# A minibinder against a bacterial DUF5666 domain-containing protein

Target sequence: MKKGLLSGIAAVTMMASNAAMADDLEGKVEAVDAGNQTFVVQGITFHVTKKTDYDDGLRQFGDLQVGQRVEVDFKYRDGKHYATEVELDRRD

Starting binder, 94 residues: SRLVYRLLFIVSFKTEEQAKEFEKRLLEDPEFKGFKVLGPEIYPEPNRVVNMIRAVVDSLEKAKRLKKLVEEIAKEVDPKSRTYFKMKEEYVNQ

The two are predicted to dock like this:
Amino acid sequence: MKKGLLSGIAAVTMMASNAAMADDLEGKVEAVDAGNQTFVVQGITFHVTKKTDYDDGLRQFGDLQVGQRVEVDFKYRDGKHYATEVELDRRD
Amino acid sequence: SRLVYRLLFIVSFKTEEQAKEFEKRLLEDPEFKGFKVLGPEIYPEPNRVVNMIRAVVDSLEKAKRLKKLVEEIAKEVDPKSRTYFKMKEEYVNQ
């Protein structure tokens, strides 16, 4: 079999636009680090800032607890994931 | 405007070696090479290592094919790996 396919991965240019970098996910809070102002959902460490919005049962970073199910809106920049909004993701 | 599907995968492994093996197999797969993706990106966390893959595809069939491929390779690397998948519809201008 010939190996002519070394250049097939263009992993690449999906998204330079600012609008295209906004994402969200949901899951249980796995860890909270008050010192670093971070929390973990789906294995991703999210950083909060003064501009992070809290909604639907959350008012501030200090309300986050391990085991809560949340939805996180986030952006990736400078090698880090920043939460732009965090909210409780449901209760019946 | 036209409809596209924005995909997010998070694949979790116990070790960085497993995450690198997953990345290698995925990047070498001929079917994967037909997709326009960002990643795999490896993020070490305290108790696991994750790969994040973001993609945009123009059909639901392509989304299903990529999902199947990611999950199959993840299970080949570690049957206990976990894959989180989320899909959003997005309208884009031509």

The site lies mainly on the target's strands and adjoining loops. It combines an acidic patch (D23, D24, E26, E71) with a less polar surface (L25, G43, I44, F74, Y76, H81), and the binder faces it with a four-stranded sheet. All structures and effects on binding described here come from computation, not experiment.

Each round mutates the running best, initially the starting binder, and is compared with it.

## The margins of the binder's sheet

Round 1. Consider P40L/R82H, which is predicted to improve binding. Binder position 40, on strand 2, has no stable contact as either residue. On strand 4, H82 grazes target Q42, where arginine had no lasting partner. The pose shifts, and binder E45 and E90 gain packing on target T45 and M21, respectively. The benefit may come from this repositioning, though neither mutation can be credited alone. Both are carried forward.

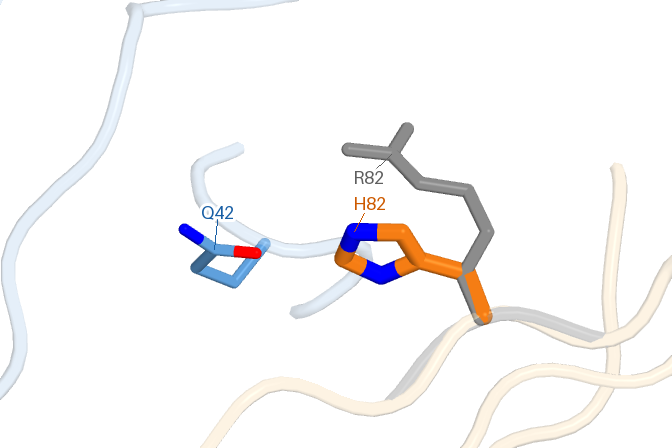
R82H beside target Q42, with the old side chain in gray, the new one in orange and target residues in blue. These views use one predicted model apiece and draw its polar contacts as dashes; the description keeps to bonds found in a majority of the models.

Round 2. Adding E45N/E90K should leave binding about the same. The binder's loop residue E45 packs on target G43, I44 and T45 and hydrogen-bonds to T45, including its backbone. In a shifted pose, the shorter asparagine instead packs on target V40 and bonds to the G43 backbone. Binder K90, on strand 4, loses target M21, while binder Y43 trades target Y76 for I44. Gains and losses appear to balance, and the running best stands.

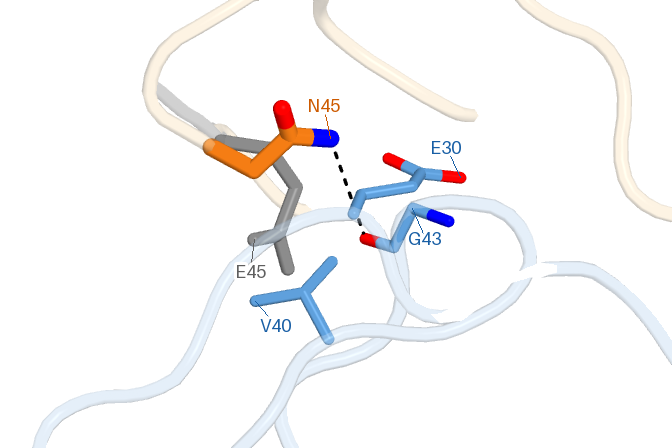
E45N with target E30, V40 and G43.

Round 3. With the running best as the baseline, R6W/E90N keeps predicted affinity roughly level. On binder strand 1, R6 only skims target A19 and M21, whereas tryptophan packs against M21, a suitable partner for an aromatic ring. Binder N90 largely gives up that methionine, and binder E45 loses its packing on target T45 as the pose moves. The exchange appears even, and neither mutation is kept.

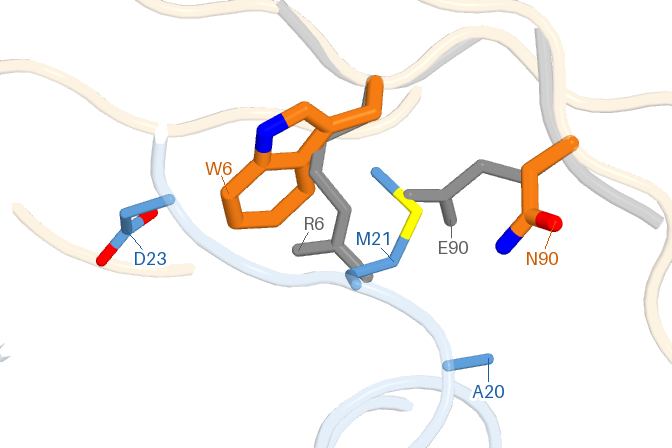
R6W/E90N near target A20, M21 and D23.

## Strand 4 and the neighbouring contacts

Round 4. For R6E/K86Y, the predicted change in binding is steeply downward. Binder K86, on strand 4, packs on target D24 and E26 and forms salt bridges with D24, E26 and E71. Tyrosine cannot balance these charges, and glutamate at binder position 6 adds negative charge facing an already acidic target. Either could contribute. The variant cannot be placed reliably on the target and is dropped.

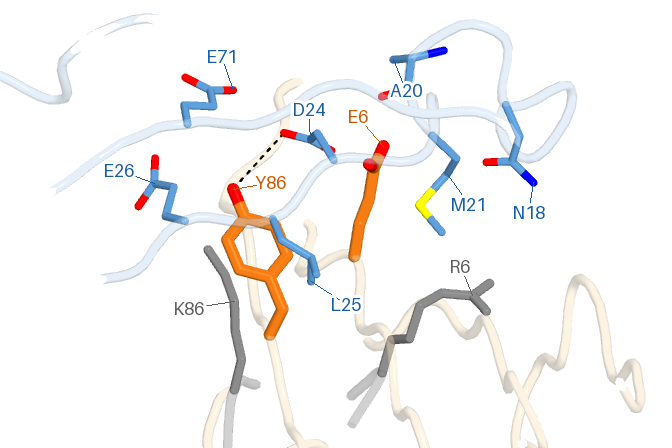
R6E/K86Y with nearby target residues, including M21, D24, E26 and E71.

Round 5. On this prediction, R48E/K86V would make binding much weaker. The binder's loop residue R48 forms a salt bridge with target E30 and packs on G43, so glutamate reverses a paired charge. Valine at binder position 86 has neither the charge nor the reach of lysine. The modelled pose is again uncertain, leaving the two effects unresolved, and the pair is discarded.

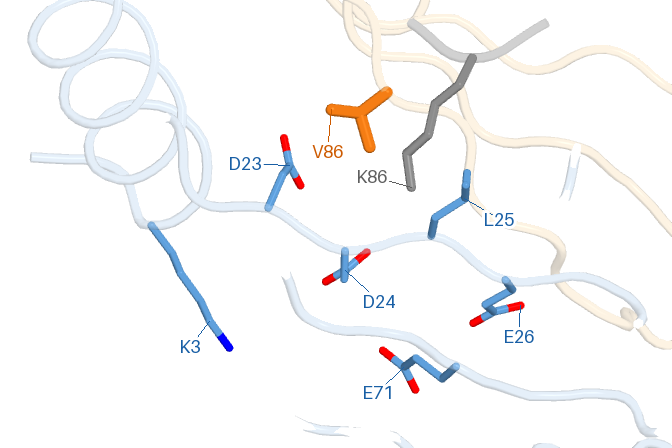
K86V facing target D23, D24, E26 and E71.

Round 6. Consider Y43S/E89A, which is predicted to worsen binding. Binder Y43, on strand 2, rests against the rings of target Y76 and H81, while the small serine only brushes H81. Binder position 89, on strand 4, has no persistent contact before or after. The pose shifts, and binder E45 and E90 lose their packing on target T45 and M21. Loss of the aromatic ring is the likelier cause, and the running best is unchanged.

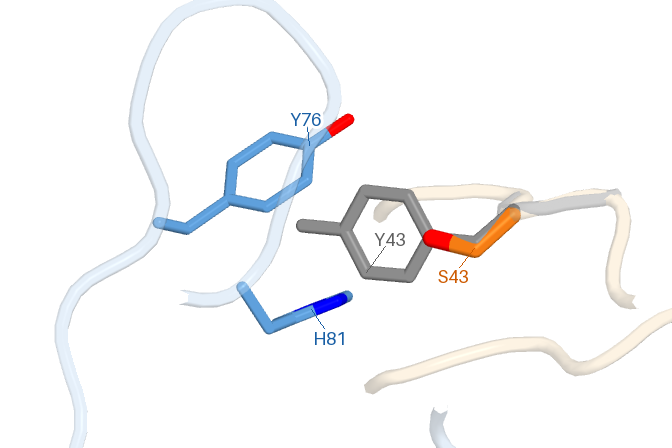
Y43S beside target Y76 and H81.

Round 7. Adding R6F/K86Y should make binding far weaker. No dependable pose emerges. The variant differs from round 4 only in having phenylalanine rather than glutamate at binder position 6, so added negative charge is not needed for the decline. Since round 3 tolerated an aromatic residue there, the evidence points to the loss of binder K86 from the acidic patch. The pair is not kept.

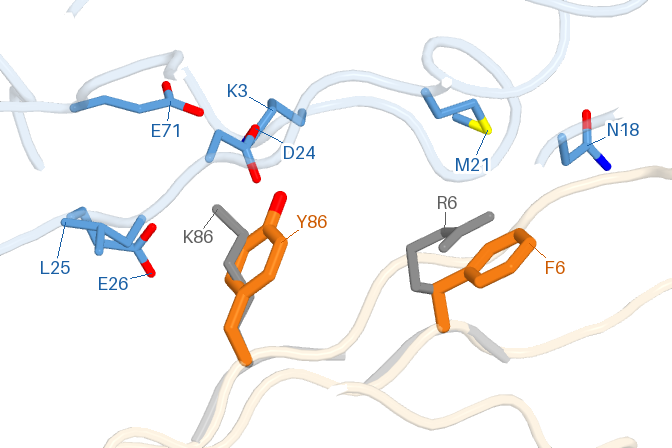
R6F/K86Y near target M21, D24, E26 and E71.

Round 8. Against the running best, L8W/K88Y lowers predicted affinity. Binder L8, on strand 1, lightly touches target D24 and L25, and binder K88, on strand 4, forms a salt bridge with D24. Tyrosine removes that charge pairing, and tryptophan may crowd the same region. With no trustworthy pose, neither explanation can be checked. Both mutations are dropped.

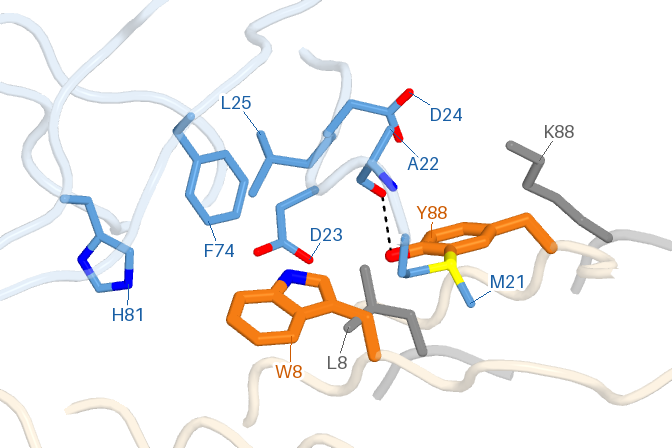
L8W/K88Y with nearby target residues, including D23, D24, L25 and F74.

Round 9. For E45K/E90K, the predicted direction of binding is downward, and the pose is uncertain. Round 2 also contained E90K, so the comparison shows that lysine suits binder position 45 less well than asparagine. Glutamate and asparagine can both accept hydrogen bonds from the target around G43 to T45. The lysine side chain can only donate them, which may explain the difference. The running best stays.

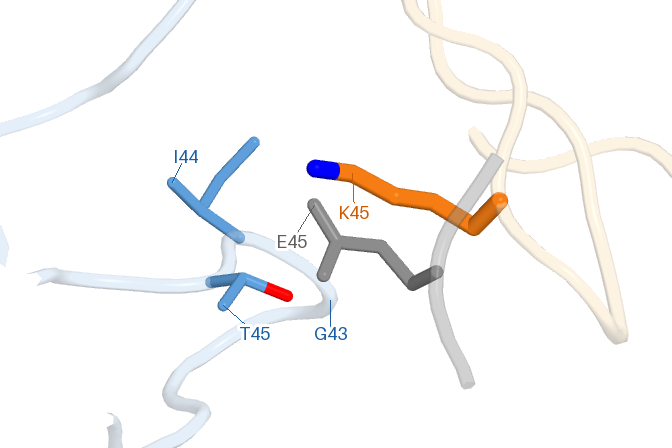
E45K beside target G43, I44 and T45.

Round 10. On this prediction, M52L/Y84Q would weaken binding sharply. Binder M52, on strand 3, packs on target I44 and F74. Binder Y84, on strand 4, packs on target L25 and Q42 and hydrogen-bonds to E26, including its backbone. Glutamine remains polar but lacks the broad ring, and branched leucine may fit less well than flexible methionine. The variant has no reliable pose to separate these possibilities and is set aside.

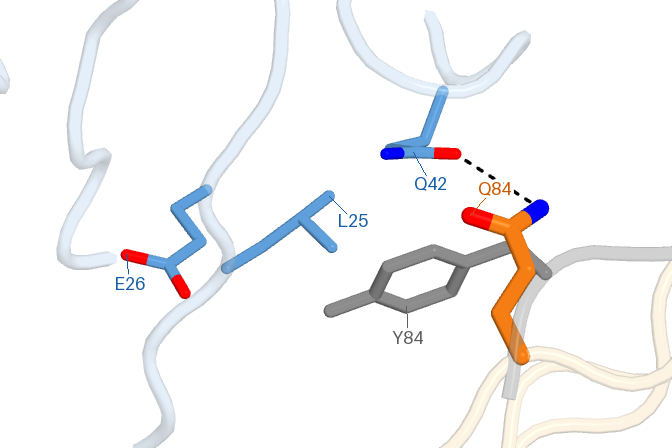
Y84Q with target L25, E26 and Q42.

## Binder loops and strands around target Q42 to T45

Round 11. Consider E16L/R48V, which is predicted to improve binding greatly. Binder position 16, in helix 1, makes no stable contact as either residue. Binder V48 keeps the packing on target G43 but gives up the salt bridge to E30. The pose shifts, and binder M52 and E90 lose target I44 and M21, respectively. These contacts do not explain the gain. A compact valine may sit better against glycine, or leucine may act through the binder's fold. Both mutations are carried forward.

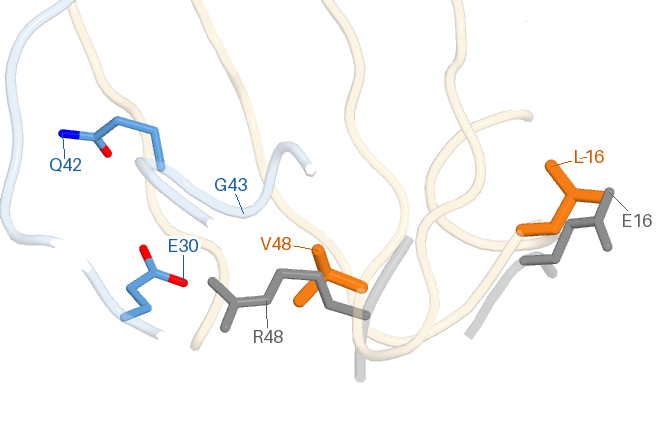
E16L/R48V, shown with target E30, Q42 and G43.

Round 12. Adding I10V/K14P should make little difference to binding. On binder strand 1, valine packs on target I44 as isoleucine did, so the smaller side chain appears sufficient. Binder loop position 14 has no lasting contact either way. Binder R54 loses packing on target D23 without evident cost. Neither mutation is adopted from this round.

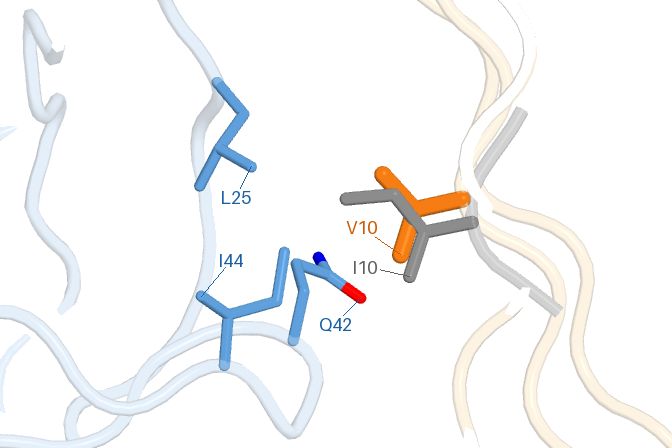
I10V near target L25, Q42 and I44.

Round 13. With the running best as the baseline, P46N/N93M lowers predicted affinity. Both positions lie in binder loops: 46 just grazes target T45 before and after, and 93 has no stable partner. The pose moves, but the contacts offer no clear cause. Removing proline may loosen the loop that carries binder E45. The pair is discarded.

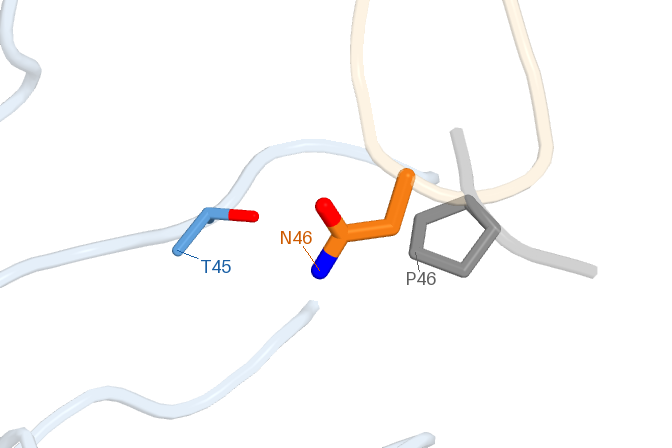
P46N beside target T45.

Round 14. For I10V/S12T, the predicted direction of binding is upward. Binder V10 still packs on target I44, and T12, also on strand 1, touches target Q42 as lightly as serine did. The pose shifts with no clear new contact. Threonine favors strand structure and may steady this part of the sheet. The level result with I10V in round 12 points toward S12T, although it is never tested alone. Both mutations are carried forward.

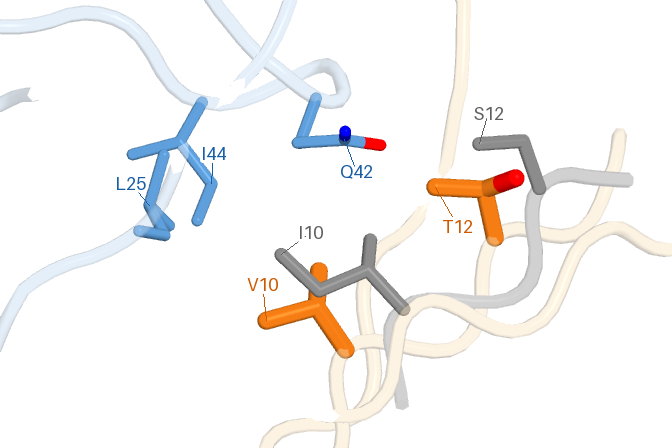
I10V/S12T with target L25, Q42 and I44.

Round 15. On this prediction, K14P/F35Y would leave binding essentially unchanged. Both positions are in binder loops and lack persistent contacts before and after. The pose shifts, but the proline and the added hydroxyl apparently have little bearing on the interface. The running best is retained.

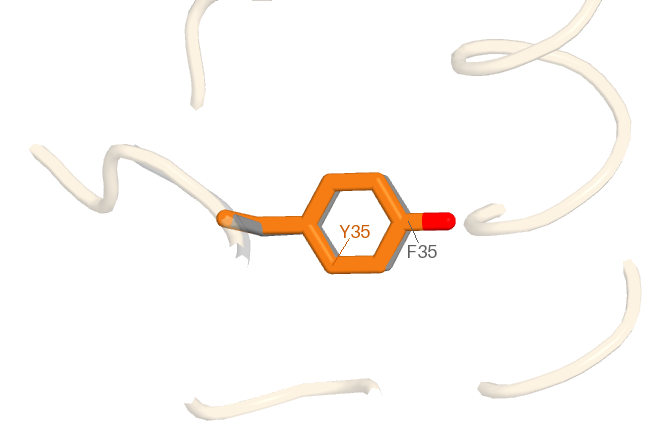
F35Y, with no target residue close enough to be drawn.

Round 16. Consider R6L/Y43H, which is predicted to worsen binding greatly. Binder position 6 now has no stable contact as either arginine or leucine. Binder H43 still packs on target Y76 and H81, and binder M52 regains target I44 in a shifted pose, so the contacts do not account for the decline. Histidine is smaller and more polar than tyrosine and may pack less effectively, consistent with round 6, but R6L could also contribute. Neither is kept.

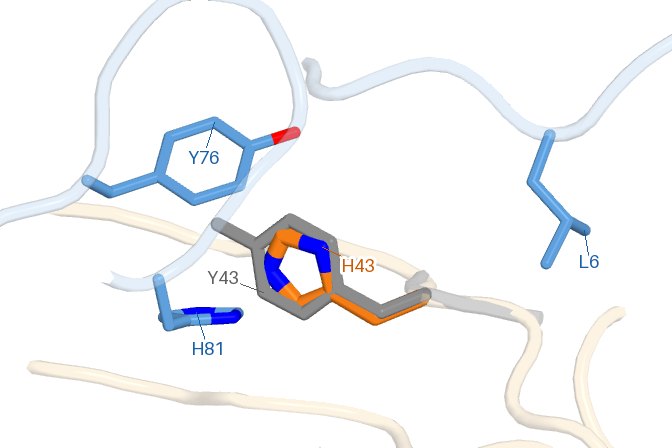
Y43H with target L6, Y76 and H81.

## What the target wants from a binder

The overall best design comes from round 14 and carries I10V/S12T/E16L/P40L/R48V/R82H. Its interface is modelled with confidence, and its predicted binding is far better than that of the starting binder.

Final binder: SRLVYRLLFVVTFKTLEQAKEFEKRLLEDPEFKGFKVLGLEIYPEPNVVVNMIRAVVDSLEKAKRLKKLVEEIAKEVDPKSHTYFKMKEEYVNQ

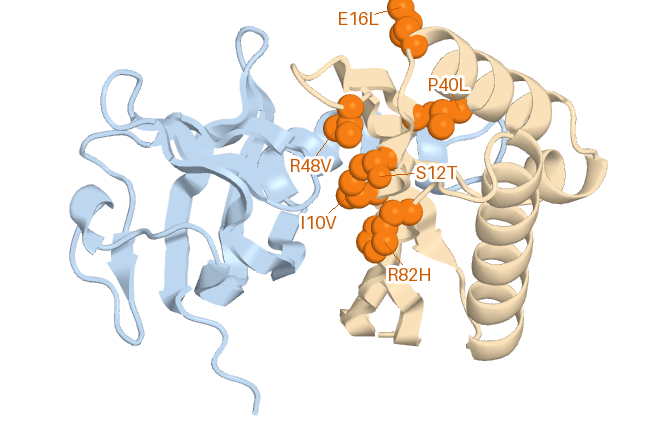
The final complex, with the target in pale blue, the binder in pale orange and side chains that differ from the start as orange spheres.

The predictions favor long, positively charged side chains at the target's acidic patch. Binder K86 pairs with target D24, E26 and E71, binder K88 with D24, and binder R54 with D23. The case is strongest for K86, since every variant replacing it fares much worse, although each carries a second mutation.

They also favor tyrosine at binder position 43, against target Y76 and H81, and at position 84, which combines packing on target L25 and Q42 with hydrogen bonds to E26. Between these, modest nonpolar side chains suit the surface: binder V10 and V50 on target I44, V48 on G43, and M52 on F74. Binder position 45 appears to need a hydrogen-bond acceptor, such as glutamate or asparagine. The salt bridge to target E30 is dispensable.

The predictions argue against neutral replacements for binder K86 or K88, smaller residues in place of either tyrosine, lysine at 45 and, more tentatively, loss of the proline at 46. Because all mutations come in pairs, these preferences for single positions remain inferences.